# Side-chain swaps in a minibinder against a YgiT-type zinc finger protein

The target was a bacterial YgiT-type zinc finger protein.

Target sequence: MESTNFWQGETCEYCEGQIVEKRVTLHRKVKGEYVLIENVPAGVCAECGTRYFAANVLKTVEENIRGRRNADRTIVVPVYAF

Starting binder sequence: SEIEDLVFDVLMALGNVDNVKLIYGERPDGGVKAKFKFAEEVKKTENYRRALKILERLKKFPEVTIID

All structures and effects on binding were predicted by computer, and none was measured.

## 1. Y24W and K35Y

With Y24W and K35Y, predicted binding stayed about level with the template, meaning the best design so far, here the starting sequence. On the binder's first strand, Trp24 kept tyrosine's backbone hydrogen bond to target Phe53 and its contact with target Leu58, and also lay against Phe53. On the second strand, Tyr35 replaced lysine's salt bridge to target Glu13 with a hydrogen bond. These exchanges brought no net benefit, and neither swap was kept.

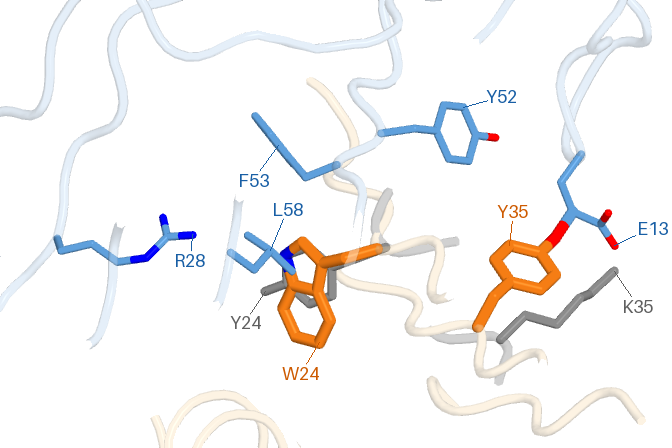
Y24W and K35Y, with old side chains in gray, new ones in orange, and target residues including Glu13, Phe53 and Leu58 in blue. Dashes in these pictures mark polar contacts in a single prediction; some don't hold up in repeat predictions, and the text doesn't count them.

## 2. D5E and L11R

The swaps D5E and L11R led to a predicted loss of affinity. In the binder's first helix, Asp5 had only grazed target Arg28, whereas Leu11 had rested against target Ala55 and Leu58. The candidate could not be placed reliably on the target, so its new contacts were unknown. A charged arginine plausibly suited that nonpolar patch poorly, although the two swaps were not separated.

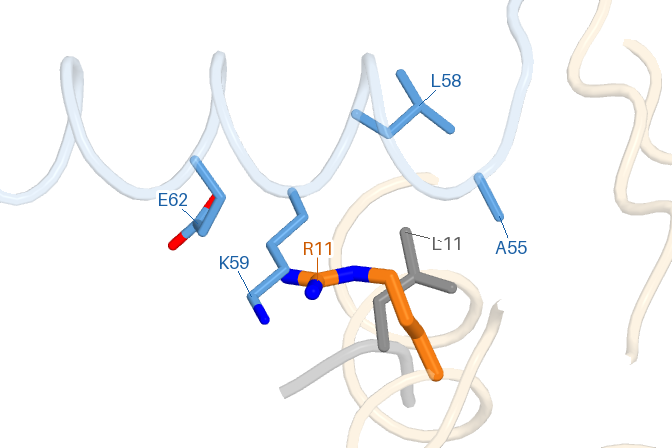
L11R with target Ala55, Leu58, Lys59 and Glu62.

## 3. V7M

The V7M candidate and the template were predicted to bind about equally. Neither valine nor the longer methionine at this position in the binder's first helix made a lasting contact with the target. Binder Met12 lost its contact with target Glu63, apparently at little cost, and Val7 stayed.

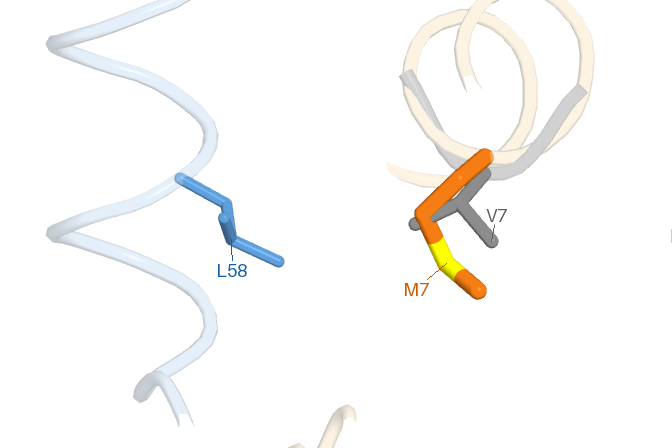
V7M with target Leu58.

## 4. M12F and R57E

Compared with the template, the candidate carrying M12F and R57E was expected to bind about as well. In the binder's first helix, Met12 had lain against target Lys59 and Glu63, while Phe12 merely brushed target Arg66. Binder position 57, in the third helix, had no stable target partner with either charge. The methionine's contacts therefore seemed dispensable, but the template was left unchanged.

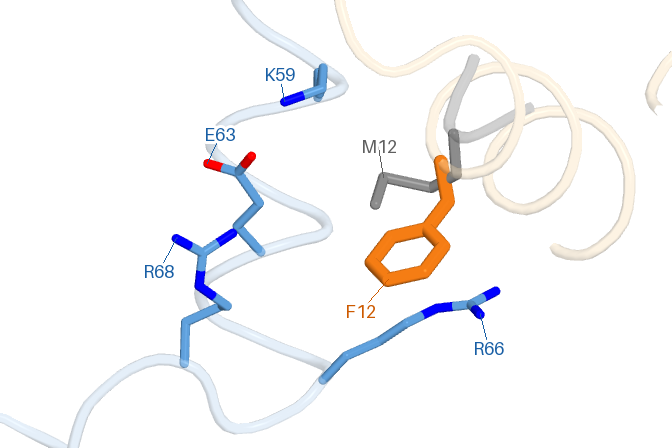
M12F with target Lys59, Glu63, Arg66 and Arg68.

## 5. E4Q and L11W

According to the model, E4Q with L11W decreased binding. In the binder's first helix, Glu4 had formed a salt bridge with target Arg28, which neutral glutamine could not reproduce. Tryptophan may also have been too bulky for the place where binder Leu11 met target Ala55 and Leu58. No trustworthy arrangement of the complex emerged, and either swap could have been responsible.

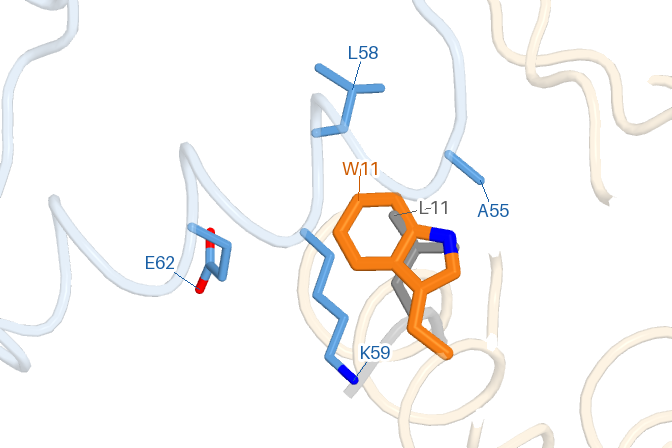
L11W with target Ala55, Leu58, Lys59 and Glu62.

## 6. D5Y and V17Y

For the candidate with D5Y and V17Y, predicted binding deteriorated. Binder Val17, in the loop after the first helix, had nestled against target Ala55, Asn56 and Lys59, while binder Asp5 had hardly reached the target. A large ring in place of compact valine may have crowded the loop's contact site. This remained an inference, since the swaps came together and the candidate's position on the target was uncertain.

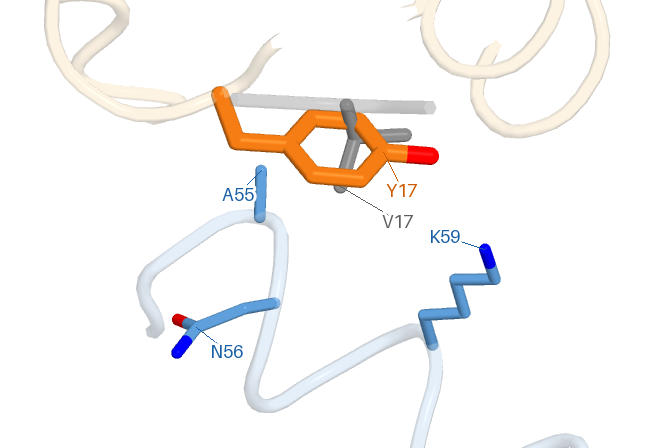
V17Y with target Ala55, Asn56 and Lys59.

## 7. G25W

G25W left predicted affinity roughly at parity. Gly25, in the binder's first strand, had only skimmed target Thr50, Arg51 and Tyr52. Tryptophan spread across target Glu13, Tyr14, Thr50 and Tyr52 and made a hydrogen bond to Tyr14. There was evidently room for a large side chain, but the contacts did not explain why filling it brought no gain. The swap was not kept.

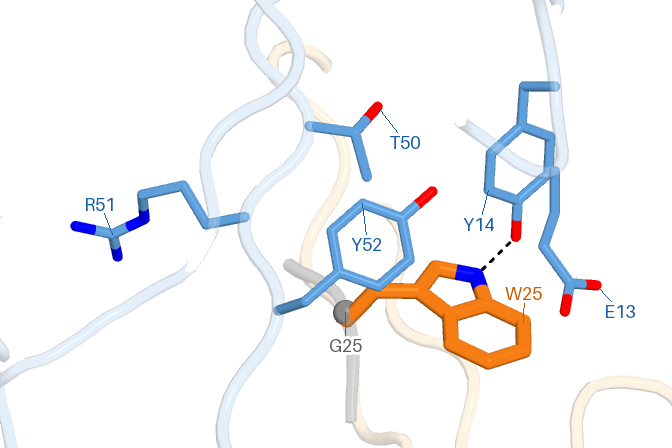
G25W with target Glu13, Tyr14, Thr50, Arg51 and Tyr52.

## 8. I23M

Set against the template, the I23M candidate was predicted to bind tighter. In the binder's first strand, Ile23 had contacted target Glu13 and Tyr52, whereas Met23 touched target Trp7 and Tyr52. Being unbranched and flexible, methionine may have fitted these aromatic rings more comfortably. Elsewhere, target Arg66 gained a salt bridge with binder Asp9 and a contact with binder Met12. This candidate became the template.

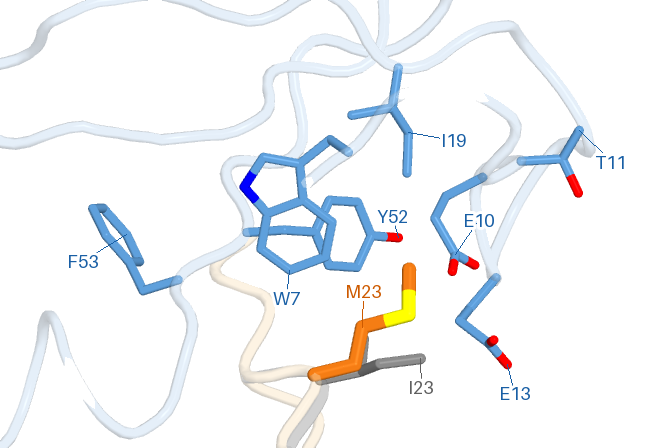
I23M with target residues including Trp7, Glu13 and Tyr52.

## 9. M23I and R27G

M23I with R27G gave a candidate expected to bind far worse than the template. The restored Ile23 still reached target Trp7 and Tyr52. Further along the binder's first strand, Arg27 had leaned on target Tyr14, which glycine scarcely reached, and binder Pro28 lost contact with target Gly49. Both recently gained contacts with target Arg66 also disappeared. Undoing the previous swap presumably explained part of the drop, and removing the arginine side chain probably deepened it.

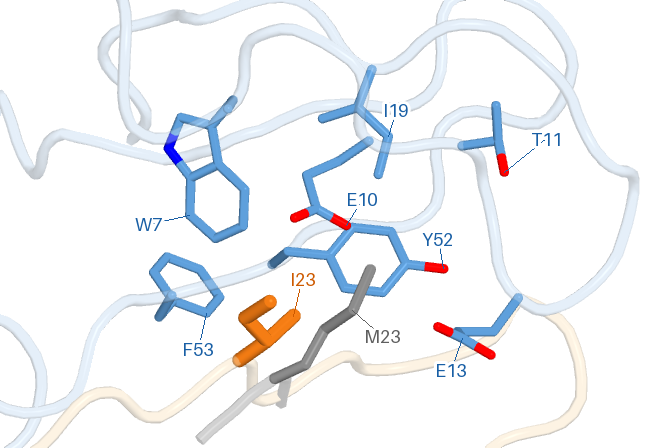
M23I with target residues including Trp7, Glu13 and Tyr52.

## 10. Y24Q

In the model, Y24Q sharply decreased binding. Binder Gln24 preserved the backbone hydrogen bond to target Phe53 and still touched target Leu58, but it lost the packing that tyrosine had made against Phe53 in this template. The salt bridges from binder Glu4 and Asp9 to target Arg28 and Arg66, respectively, also vanished. Backbone pairing alone thus appeared insufficient, with a polar amide a poor substitute for a ring beside two hydrophobic residues.

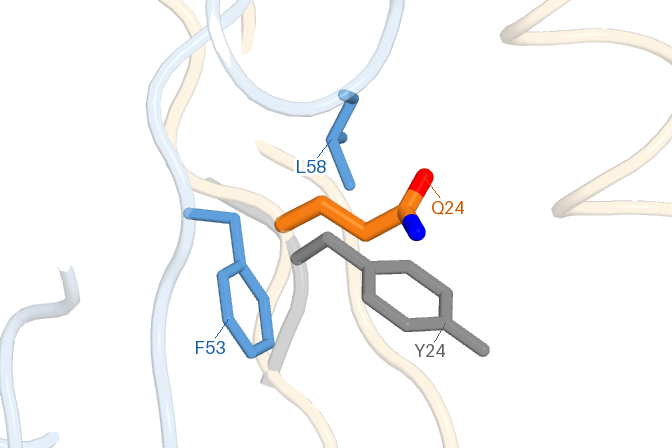
Y24Q with target Phe53 and Leu58.

## 11. P28T and K37E

With P28T and K37E, predicted binding improved. In the loop after the binder's first strand, Thr28 sat against target Gly49 just as proline had. Position 37, in the binder's second strand, made no persistent target contact before or after, and binder Met12 shifted from target Arg66 to Lys59. These contacts offered no clear explanation, although a freer loop or the altered charge might have helped. Both swaps entered the template.

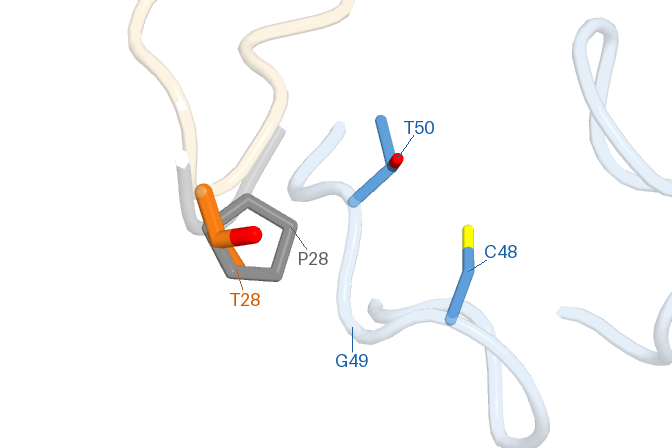
P28T with target Cys48, Gly49 and Thr50.

## 12. F8V and G25M

Together, F8V and G25M produced a predicted gain in affinity. In the binder's first helix, the smaller Val8 kept phenylalanine's contact with target Glu62 but gave up Leu58. Binder Met25 covered target Glu13, Tyr14 and Tyr52, where glycine had offered almost nothing. Binder Arg27 also gained a hydrogen bond to target Thr50, while binder Lys21 lost its salt bridge to target Glu10.

A flexible chain against two tyrosines was a plausible benefit. However, tryptophan had covered the same area without a gain, and neither swap was tested alone. Both were carried forward.

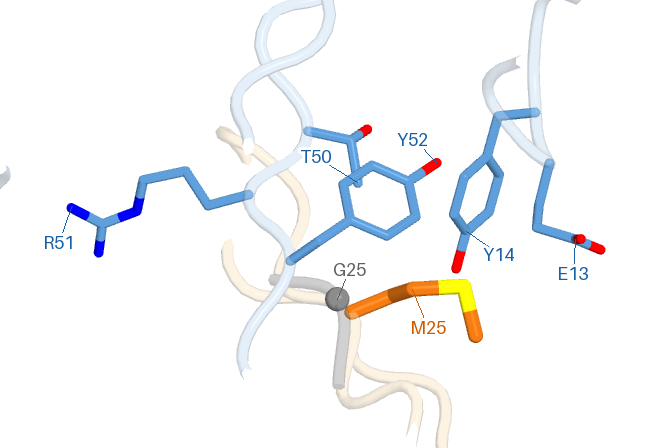
G25M with target Glu13, Tyr14, Thr50, Arg51 and Tyr52.

## 13. Y24F and R27G

The candidate with Y24F and R27G was predicted to bind much more weakly than the template. Binder Phe24 retained tyrosine's backbone hydrogen bond to target Phe53 and its packing with Phe53 and Leu58. Binder Gly27, in contrast, lost arginine's packing with target Tyr14 and Thr50 and the hydrogen bond to Thr50. Binder Met25 also lost touch with Tyr14. The contacts pointed to R27G as the likelier cause.

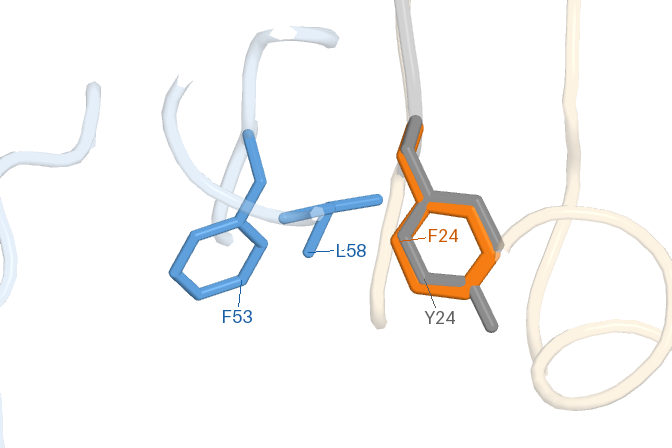
Y24F with target Phe53 and Leu58.

## 14. V17Y and Y24I

Relative to the template, the V17Y and Y24I candidate was expected to bind far worse. It had no dependable modelled position, leaving only the old contacts as a guide. Tyrosine again added bulk where binder Val17 had met target Ala55, Asn56 and Lys59, and isoleucine removed the ring that had faced target Phe53 and Leu58. Each change echoed an earlier loss, but their shares could not be assigned.

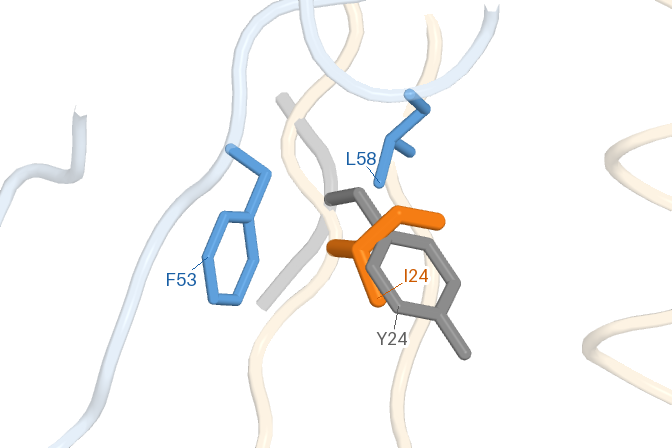
Y24I with target Phe53 and Leu58.

## 15. L22V and Y24M

According to the model, L22V with Y24M greatly reduced binding. In the binder's first strand, Val22 still touched target Ala55, as leucine had. Binder Met24 kept the backbone hydrogen bond and the contact with target Leu58 but no longer lay against target Phe53, and binder Glu4 lost its salt bridge to target Arg28. The resemblance to Y24Q suggested that even a hydrophobic chain could not replace the ring, though L22V may have contributed.

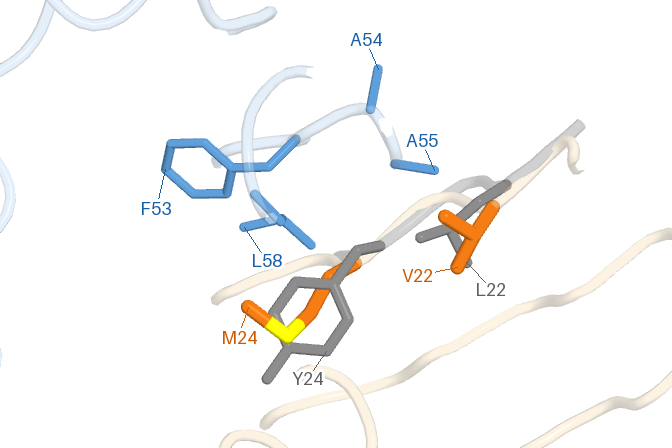
Y24M and L22V with target Phe53, Ala54, Ala55 and Leu58.

## 16. R27K and L52K

For R27K with L52K, predicted binding fell steeply. Binder Lys27 retained the positive charge and the contact with target Tyr14, but lost both packing and hydrogen bonding with target Thr50. Arginine's flat, branched end group may have been needed to engage both residues at once. Binder position 52 made no consistent target contact either way, yet replacing leucine with a charged residue could have unsettled the third helix.

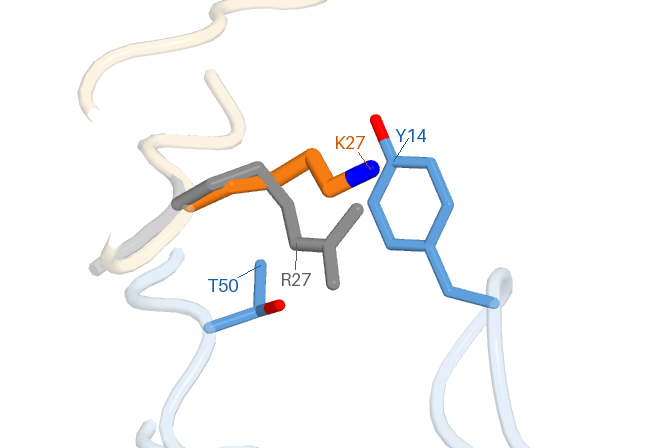
R27K with target Tyr14 and Thr50.

## 17. Y24F

Y24F alone gave about the same predicted affinity as the template. Binder Phe24 maintained the backbone hydrogen bond to target Phe53 and the packing with Phe53 and Leu58, so tyrosine's hydroxyl appeared unnecessary. Because candidate 13 had used the same template, its large loss could now be attributed mainly to R27G. The template kept Tyr24.

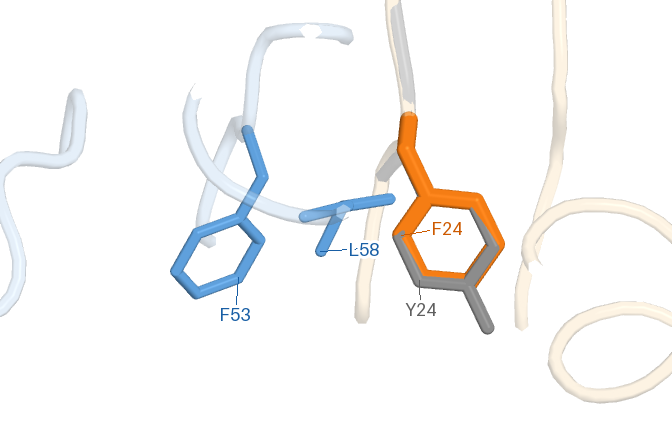
Y24F with target Phe53 and Leu58.

## The final design and what the target favored

Candidate 12 was the best overall. It carried F8V, I23M, G25M, P28T and K37E, had a confidently modelled interface, and was predicted to bind far better than the starting design.

Final binder sequence: SEIEDLVVDVLMALGNVDNVKLMYMERTDGGVKAKFEFAEEVKKTENYRRALKILERLKKFPEVTIID

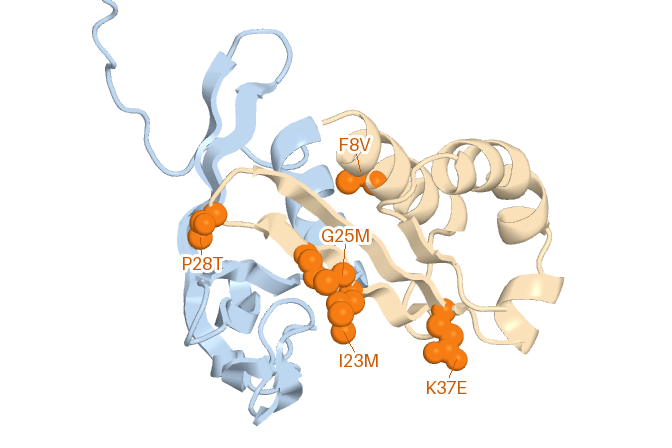
The whole final complex, with the target in pale blue, the binder in pale orange, and side chains that differ from the start as orange spheres.

The predictions favored a binder strand whose backbone paired with target Phe53 and Arg51 through positions 24 and 26. Position 24 called for an aromatic ring against target Phe53 and Leu58, with tyrosine, phenylalanine and apparently tryptophan all serving. Position 27 favored arginine, which engaged target Tyr14 and Thr50 together. Methionine was preferred to isoleucine at position 23, beside target Trp7 and Tyr52. Binder Met25 also suited the interface, although its gain was shared with Val8, just as that of Thr28 was shared with Glu37.

Around this strand, the favored designs kept modestly sized nonpolar residues, Leu11 and Val17, against the target helix around Ala55. They also matched charges, with binder Glu4 and Glu26 facing target Arg28, Glu26 also reaching target Arg51, and binder Lys35 facing target Glu13. Binder positions 7 and 12 tolerated the nonpolar alternatives tried.

The predictions argued most clearly against losing the ring at binder position 24 or the arginine at 27. On the weaker evidence of paired swaps, they also discouraged charge or bulk at position 11 and a large ring at position 17.